Student: The target is a tetratricopeptide repeat protein from Acinetobacter baumannii.

Target sequence: TNITKALDTFSELSKKDNRVALNFLGRMYKDGVGVKQDNNKAFNLFNRAALLGDLSAQFNLGNKYFNGEGTPLDYEKAAYWYNKAIINGKDGDAAKILAGMYYEGRGVEKNINKSIELLQIAADQGDQEAAQNIEIIKRECGC

Starting minibinder: MSREERRERIKLMVKASLKALDEVSKEMGPEEVKKLKEALKIYLIHATPPELREDVEEIIEELR

Folding the sequences together gives this model.
């Protein structure tokens, strides 16, 4: 099928450590697109792509650690990879998740100011929920 | 999520994917770039819910 052609291409280029191919093949296994869903394969592919610097893979790898999908749940490692995605690519979704982690002290030491800083990254990109959360937190904390 | 909100998220995903492709293309031969580009297009269309696939095709064409 047409999707099989994409699968073959991503697989071929992944053997050559192409970070884009690795990320998309990981997404195929994560969601069962053109293949049977497989969290272990998805994790391995995202890990390889993330180490090679693929920004989407860094976010996806953070999610795998955050949810324990294909790897044991590990909030500290999730925070690490979300931070990489934020530093390297200003990933707004990663920023919102990491902000929540700092607000609760999950996998990181609780830090309200850091939480607001991270929400501001998403808010600056037009995320209205993030902007609203900043205001709620400021009212609750007197910050 | 409204159709416009879903379309905007798709546009962001396509834009990010095309940017990533451009970056790795500098390291690749033209035949491999062509293969990766086609595979990416196939994936993006296929991974999209059927009711949004025409939107994805339009967005890819708009951002080329």

All structures and changes in binding discussed here are computed, not measured.

In the first trial, would M13Y/E32I/L36W/Y43M make binding worse or better? Binder Met13, in helix 1, grazes target Arg27. In helix 2, Glu32 meets target Leu13 and Lys16, and Leu36 meets target Phe10, Leu13 and Val20. Tyr43 rests on target Phe10, Phe24, Arg27, Met28 and Val33, hydrogen-bonding to Arg27.

Tutor: Far worse, by prediction. No reliable pose emerges, perhaps because a salt bridge and two hydrophobic contact sites change together.

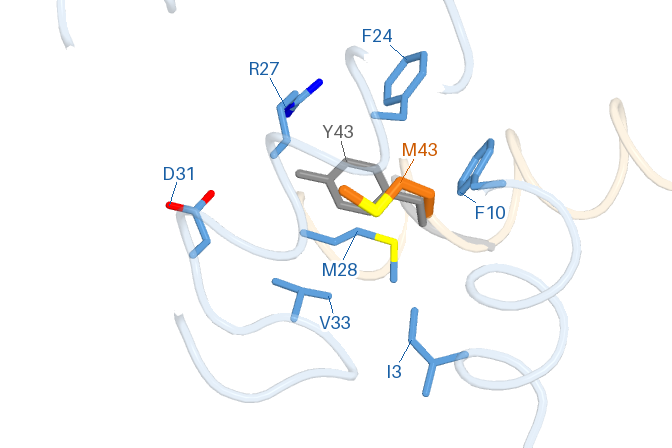
Y43M near target Phe10, Phe24 and Arg27, with the old side chain gray, the new one orange and target residues blue. Here and below, any dashes link polar atoms that lie close in one sampled model; a bond that most other predictions lack is treated as absent in the text.

Student: Would M13Q/K37Q/H46A leave binding unaffected? Binder Met13 brushes target Arg27, while in helix 2 Lys37 has no stable partner and His46 lies against target Ile3 and Val33.

Tutor: No, predicted binding rises, making this the current lead. Neither glutamine holds a contact, and Ala46 only skims the histidine's partners. The contacts don't explain the gain, but bulk at 46 seems dispensable.

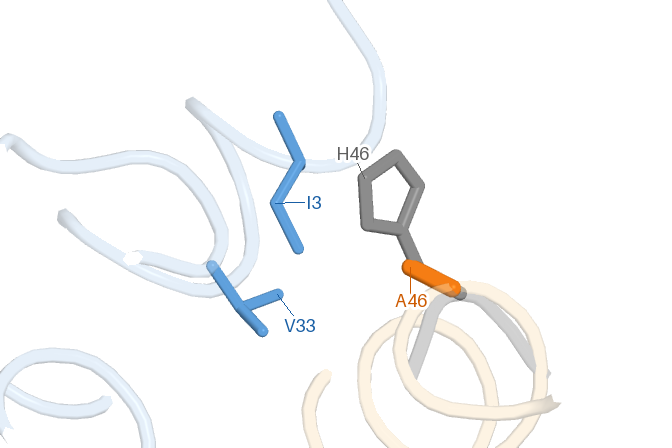
H46A beside target Ile3 and Val33.

Student: Does A20G/E23D/A39V enhance binding? In helix 1, binder Ala20 and Glu23 graze target Val20 and Arg19, respectively. Ala39, in helix 2, sits against target Ala6, Thr9 and Phe10.

Tutor: No, it sharply reduces predicted binding. All three keep their partners, so the cause is unclear. Glycine may destabilize the helix, or valine may crowd a spot suited to alanine.

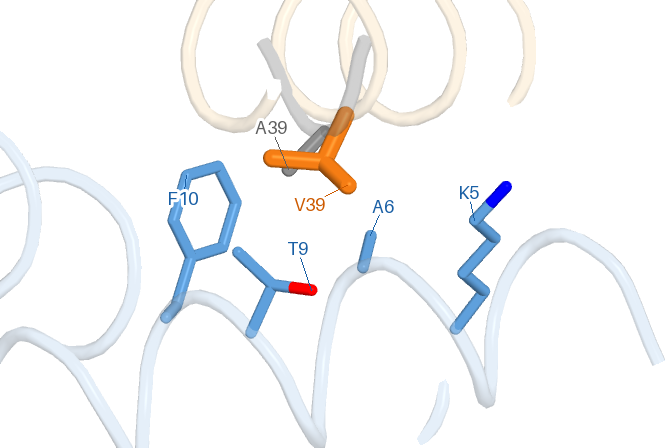
A39V beside target Ala6, Thr9 and Phe10.

Student: What is the impact of L21W/V24Y/M28I/Y43I? Binder Leu21 brushes target Val20, Val24 contacts target Arg19 and Val20, loop residue Met28 meets target Leu13, and Tyr43 covers the patch around target Phe24.

Tutor: Predicted binding strength decreases greatly. Binder Tyr24 gains a hydrogen bond to target Asn18, but Trp21 finds no partner, Ile28 leaves target Leu13, and Ile43 loses target Phe24, Arg27 and Val33. Isoleucine probably cannot span the ring's patch.

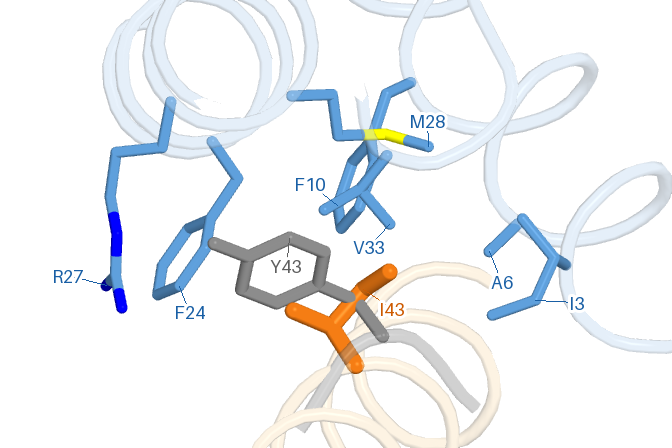
Y43I among target Phe10, Phe24, Arg27 and Met28.

Student: Does L36V/I42M/A46S improve or worsen binding? Binder Leu36 reaches target Phe10, Leu13 and Val20; Ile42 contacts target Asn2, Ile3 and Ala6; Ala46 skims target Ile3 and Val33.

Tutor: It worsens predicted binding considerably. Binder Val36 retains only target Leu13, Met42 shifts to target Asn2 and Lys5, and Ser46 meets target Ile3. Reduced hydrophobic contact is a plausible cause.

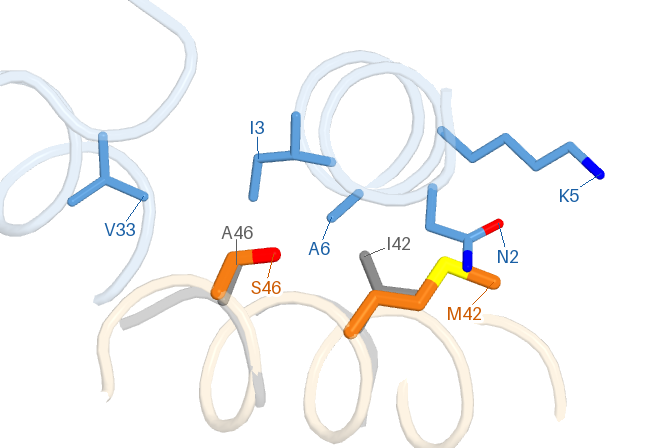
I42M/A46S near target Asn2, Ile3, Lys5 and Ala6.

Student: Hypothetically, would A20T/V24W/Y43Q be worse or better? Binder Ala20 and Val24 both neighbor target Val20, and Tyr43 spans its broad patch.

Tutor: Much worse in the model. Binder Thr20 makes only glancing contacts, Trp24 loses target Arg19, and Gln43 keeps just target Phe10 and Met28. The salt bridge to target Lys16 also disappears. A polar amide seems ill suited to that largely nonpolar patch.

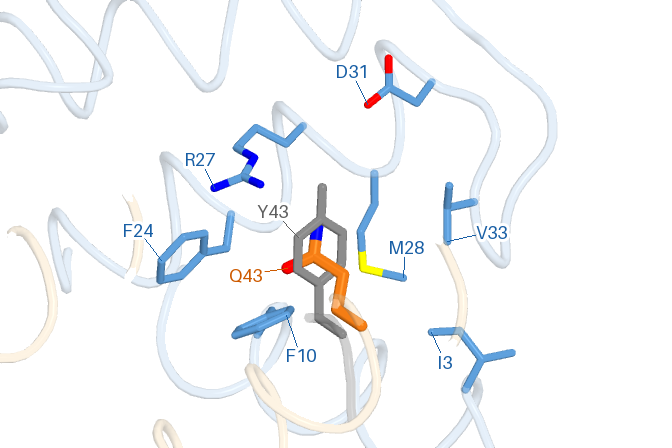
Y43Q near target Phe10, Phe24 and Met28.

Student: Is it true that L21M/Y43W/A46Y leaves binding unchanged? Binder Leu21 grazes target Val20, Tyr43 hydrogen-bonds to target Arg27, and Ala46 skims target Ile3 and Val33.

Tutor: No, binding is expected to drop. Binder Met21 still grazes, and Tyr46 leans on the alanine's partners, but Trp43 loses target Val33 and the hydrogen bond. Two large neighboring rings may fit awkwardly.

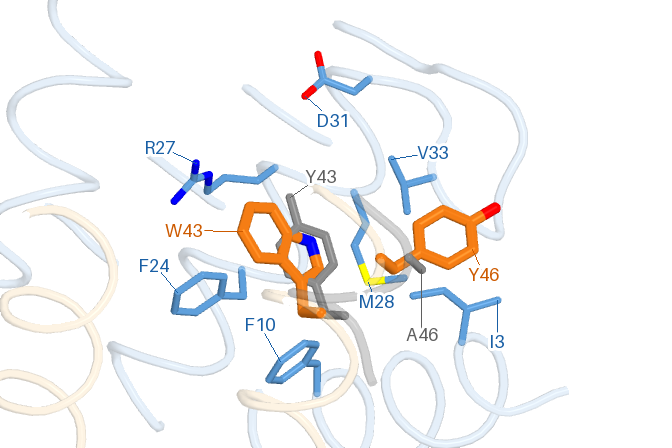
Y43W/A46Y near target Ile3, Phe24, Arg27 and Val33.

Student: Does E23D/V24L/E32A/Y43L enhance binding? Binder Glu23 and Val24 border target Arg19, Glu32 pairs with target Lys16, and Tyr43 covers its patch.

Tutor: No, computed binding falls steeply. Binder Asp23 and Leu24 lose target Arg19, Ala32 cannot form the salt bridge, and Leu43 loses target Arg27. Giving up all three basic partners probably hurts.

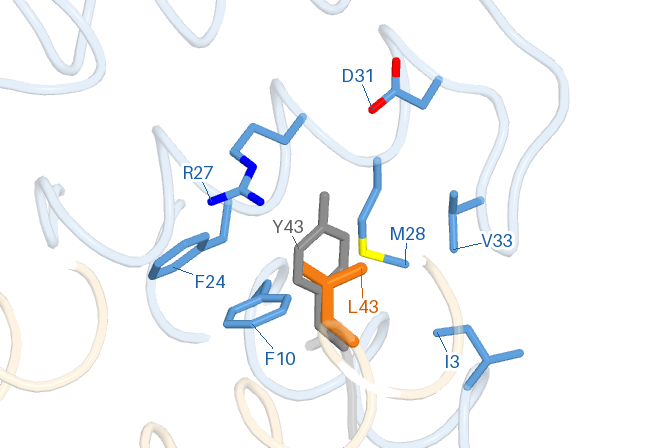
Y43L among target Phe10, Phe24, Met28 and Val33.

Student: What about R9V/M28P/E38V/Y43A? Binder Arg9, in helix 1, brushes target Asp93, Met28 meets target Leu13, Glu38 lacks a steady partner, and Tyr43 covers its patch.

Tutor: Predicted binding strength decreases drastically, with no dependable pose. Alanine would leave the patch largely bare, and proline may distort the loop.

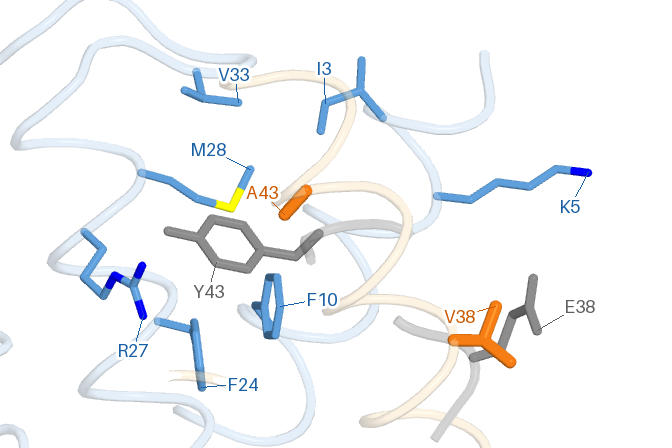
Y43A/E38V near target Lys5, Phe10 and Phe24.

Student: Can you tell me whether K11R/A16K/L40I/Y43F helps or hurts? Binder Lys11 and Ala16, in helix 1, have no stable contacts. Leu40 meets target Phe24, and Tyr43 covers its patch and hydrogen-bonds to target Arg27.

Tutor: It improves predicted binding and becomes the current lead. Binder Arg11 stays unpaired, but Lys16 forms salt bridges with target Asp91 and Asp93, and Ile40 adds target Phe10. Phe43 keeps all five partners, so the hydroxyl seems dispensable. Charge pairing and fuller packing may both contribute, though no single mutation can be credited.

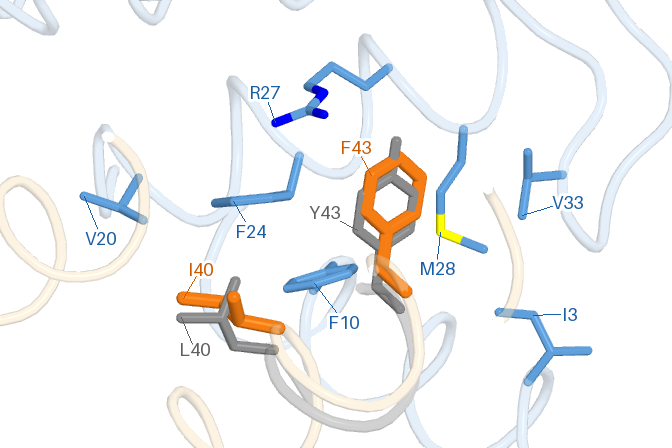
Y43F/L40I beside target Phe10, Phe24 and Arg27.

Student: Would E23F/M28F/L36R/F43I be worse or better? Binder Glu23 grazes target Arg19, Met28 and Leu36 share target Leu13, and Phe43 covers the patch.

Tutor: Predicted to be far worse, without a trustworthy pose. Arginine would bring charge into a hydrophobic cluster just as the ring at 43 disappears.

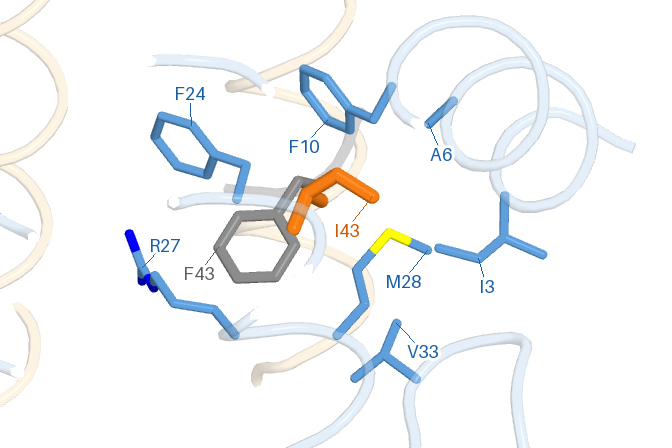
F43I near target Phe10, Phe24 and Met28.

Student: Would V24L/L36V/I40L/A47W leave binding unaffected? Binder Val24 and Leu36 share target Val20, Ile40 contacts target Phe10 and Phe24, and Ala47, in helix 2, brushes target Val33.

Tutor: No, modelled binding drops sharply. Binder Leu24 keeps its partners and Trp47 hydrogen-bonds to target Asp31, but Val36, Leu40 and Phe43 all lose target Phe10. Uncovering that ring probably outweighs the gains, and the salt bridge to target Lys16 goes too.

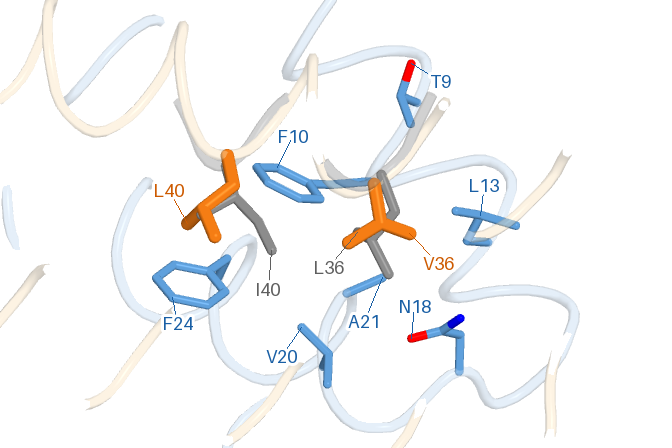
L36V/I40L near target Phe10, Leu13, Val20 and Phe24.

Student: Does V24A/I42V/F43Y/A46H enhance binding? Binder Val24 contacts target Arg19 and Val20, Ile42 and Ala46 flank target Ile3, and Phe43 covers the patch.

Tutor: No, it reduces predicted binding. Binder Val42 and Tyr43 keep their partners and His46 packs more closely, but Ala24 only skims the target, and the salt bridge to target Lys16 disappears. Those losses may account for it.

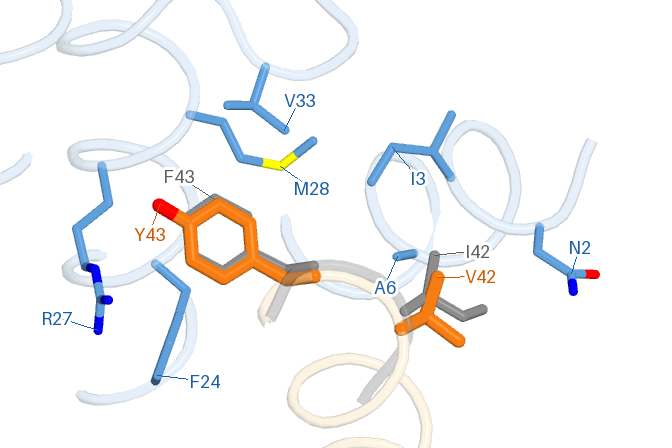
F43Y/I42V near target Ile3, Ala6, Phe24 and Arg27.

Student: What is the impact of V24I/A39I/I40M? Binder Val24 meets target Arg19 and Val20, Ala39 faces target Ala6, Thr9 and Phe10, and Ile40 meets target Phe10 and Phe24.

Tutor: Predicted binding strength decreases. Each keeps its partners, so contacts offer no explanation. Position 39 may simply lack room for more than a methyl group.

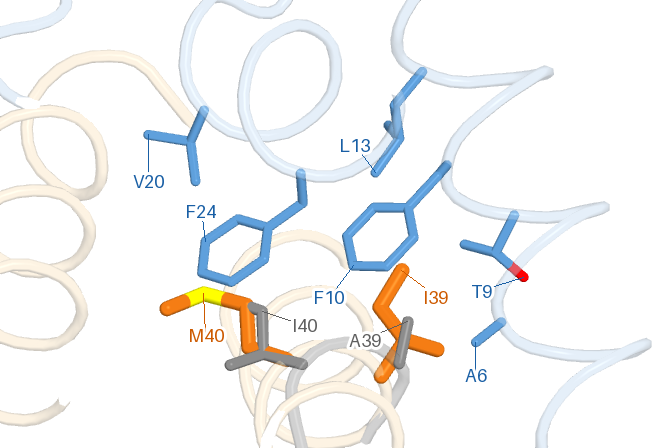
A39I/I40M beside target Ala6, Thr9, Phe10 and Phe24.

Student: Does Q13R/E27Y/F43W/A46F improve or worsen things? Binder Gln13 grazes target Asp93, Glu27 in helix 1 pairs with target Arg19, and Phe43 and Ala46 both border target Val33.

Tutor: It worsens computed binding. Binder Arg13 merely brushes target Arg27, Tyr27 forfeits the salt bridge, and Trp43 loses target Val33. Phe46 contacts target Ile3 and Val33, but apparently cannot compensate.

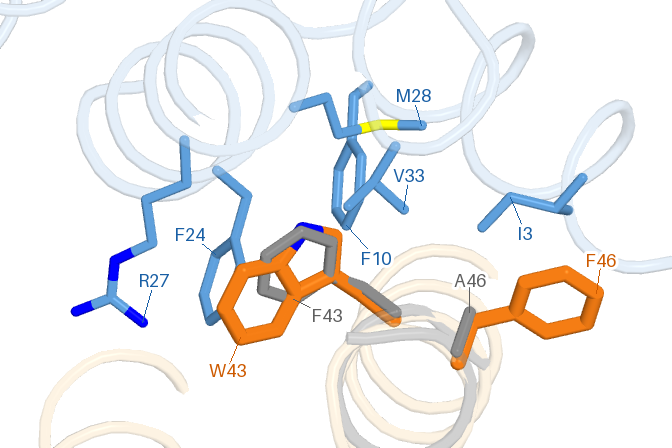
F43W/A46F near target Ile3, Phe24 and Val33.

Student: Hypothetically, would A20L/E27P/E32R be worse or better? Binder Ala20 skims target Val20 and Asp54, while Glu27 and Glu32 pair with target Arg19 and Lys16, respectively.

Tutor: Far worse, as predicted. Binder Leu20 reaches target Ser56, but both salt bridges vanish, and Arg32 sits near the positive target Lys16. Repulsion likely compounds the loss, and proline may disturb helix 1.

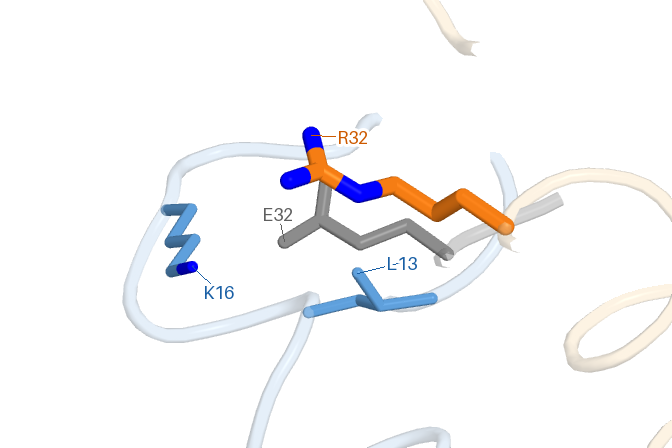
E32R beside target Leu13 and Lys16.

Student: Is it true that A20I/A39L/F43Y leaves binding unchanged? Binder Ala20 grazes target Val20 and Asp54, while Ala39 and Phe43 share target Phe10.

Tutor: No, expected binding drops. Binder Ile20 settles on target Val20 and Leu39 keeps its partners. Tyr43 hydrogen-bonds to target Arg27 but loses target Phe10, and salt bridges to target Glu12 and Lys16 break. The added bulk may shift the binder.

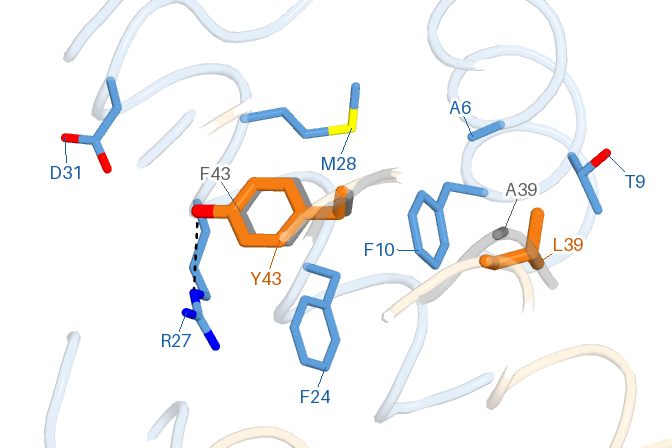
F43Y/A39L near target Thr9, Phe10 and Arg27.

Student: Does A20G/M28Q/I40V enhance binding? Binder Ala20 skims target Val20 and Asp54, Met28 meets target Leu13, and Ile40 contacts target Phe10 and Phe24.

Tutor: No, predicted binding declines. Binder Val40 keeps both rings, but Gln28 abandons target Leu13 and Gly20 only brushes target Val20. Lost nonpolar contact or a floppier helix could be responsible.

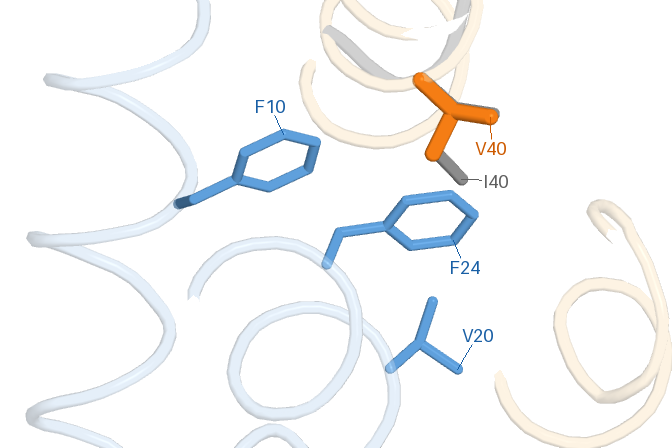
I40V beside target Phe10, Val20 and Phe24.

Student: What is the impact of A20Y/E27D/L36V/I40L? Binder Ala20 grazes target Val20 and Asp54, Glu27 pairs with target Arg19, and Leu36 and Ile40 share target Phe10.

Tutor: Modelled binding strength decreases greatly. Binder Tyr20 contacts target Phe24 and Ser56 and hydrogen-bonds to target Asp54, while Asp27 keeps its salt bridge. However, Val36 and Leu40 lose target Phe10, and salt bridges to target Asp91 and Lys16 break. Again, new contacts seem unable to offset weaker central packing.

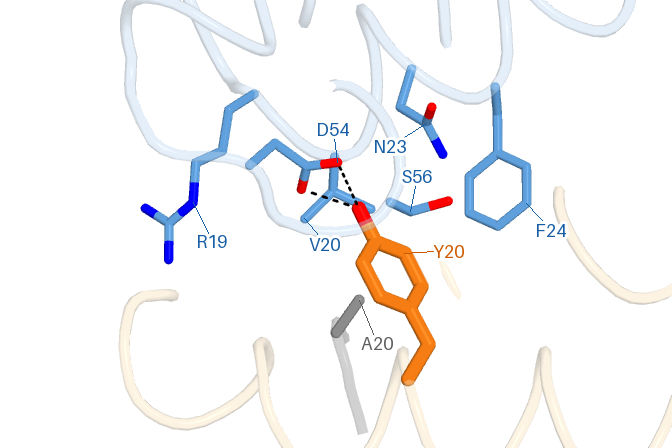
A20Y near target Phe24, Asp54 and Ser56.

Student: Which design is best overall, and what does this target want?

Tutor: The one combining M13Q/K37Q/H46A with K11R/A16K/L40I/Y43F, predicted to bind better than the start through a confidently modelled interface.

Final sequence: MSREERRERIRLQVKKSLKALDEVSKEMGPEEVKKLQEAIKIFLIAATPPELREDVEEIIEELR

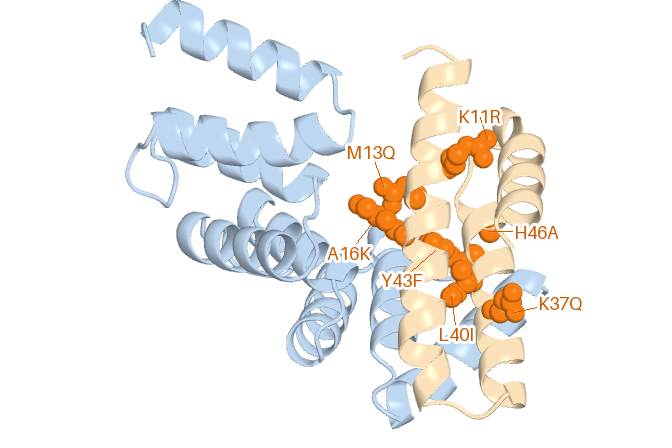
The final complex, with the target pale blue, the binder pale orange and side chains differing from the start as orange spheres.

The predictions favor a hydrophobic face on binder helix 2: Leu36, a small Ala39, Ile40 and an aromatic Phe43 around target Phe10 and Phe24, with Ile42 against target Ile3 and Ala6. Binder Val24 and Met28 extend that packing to target Val20 and Leu13.

Around it, they favor complementary charges. Binder Glu27 and Glu32 pair with target Arg19 and Lys16, binder Lys35 with target Glu12, and binder Arg9 and Lys16 with target Asp93, the lysine also reaching target Asp91.

Since mutations always came in groups, individual preferences remain inferences. Still, the predictions argue against a nonaromatic residue at binder position 43, replacing Leu36, enlarging Ala39, removing or reversing the charge at 32, and adding bulk at 20 or 46 merely to gain contacts.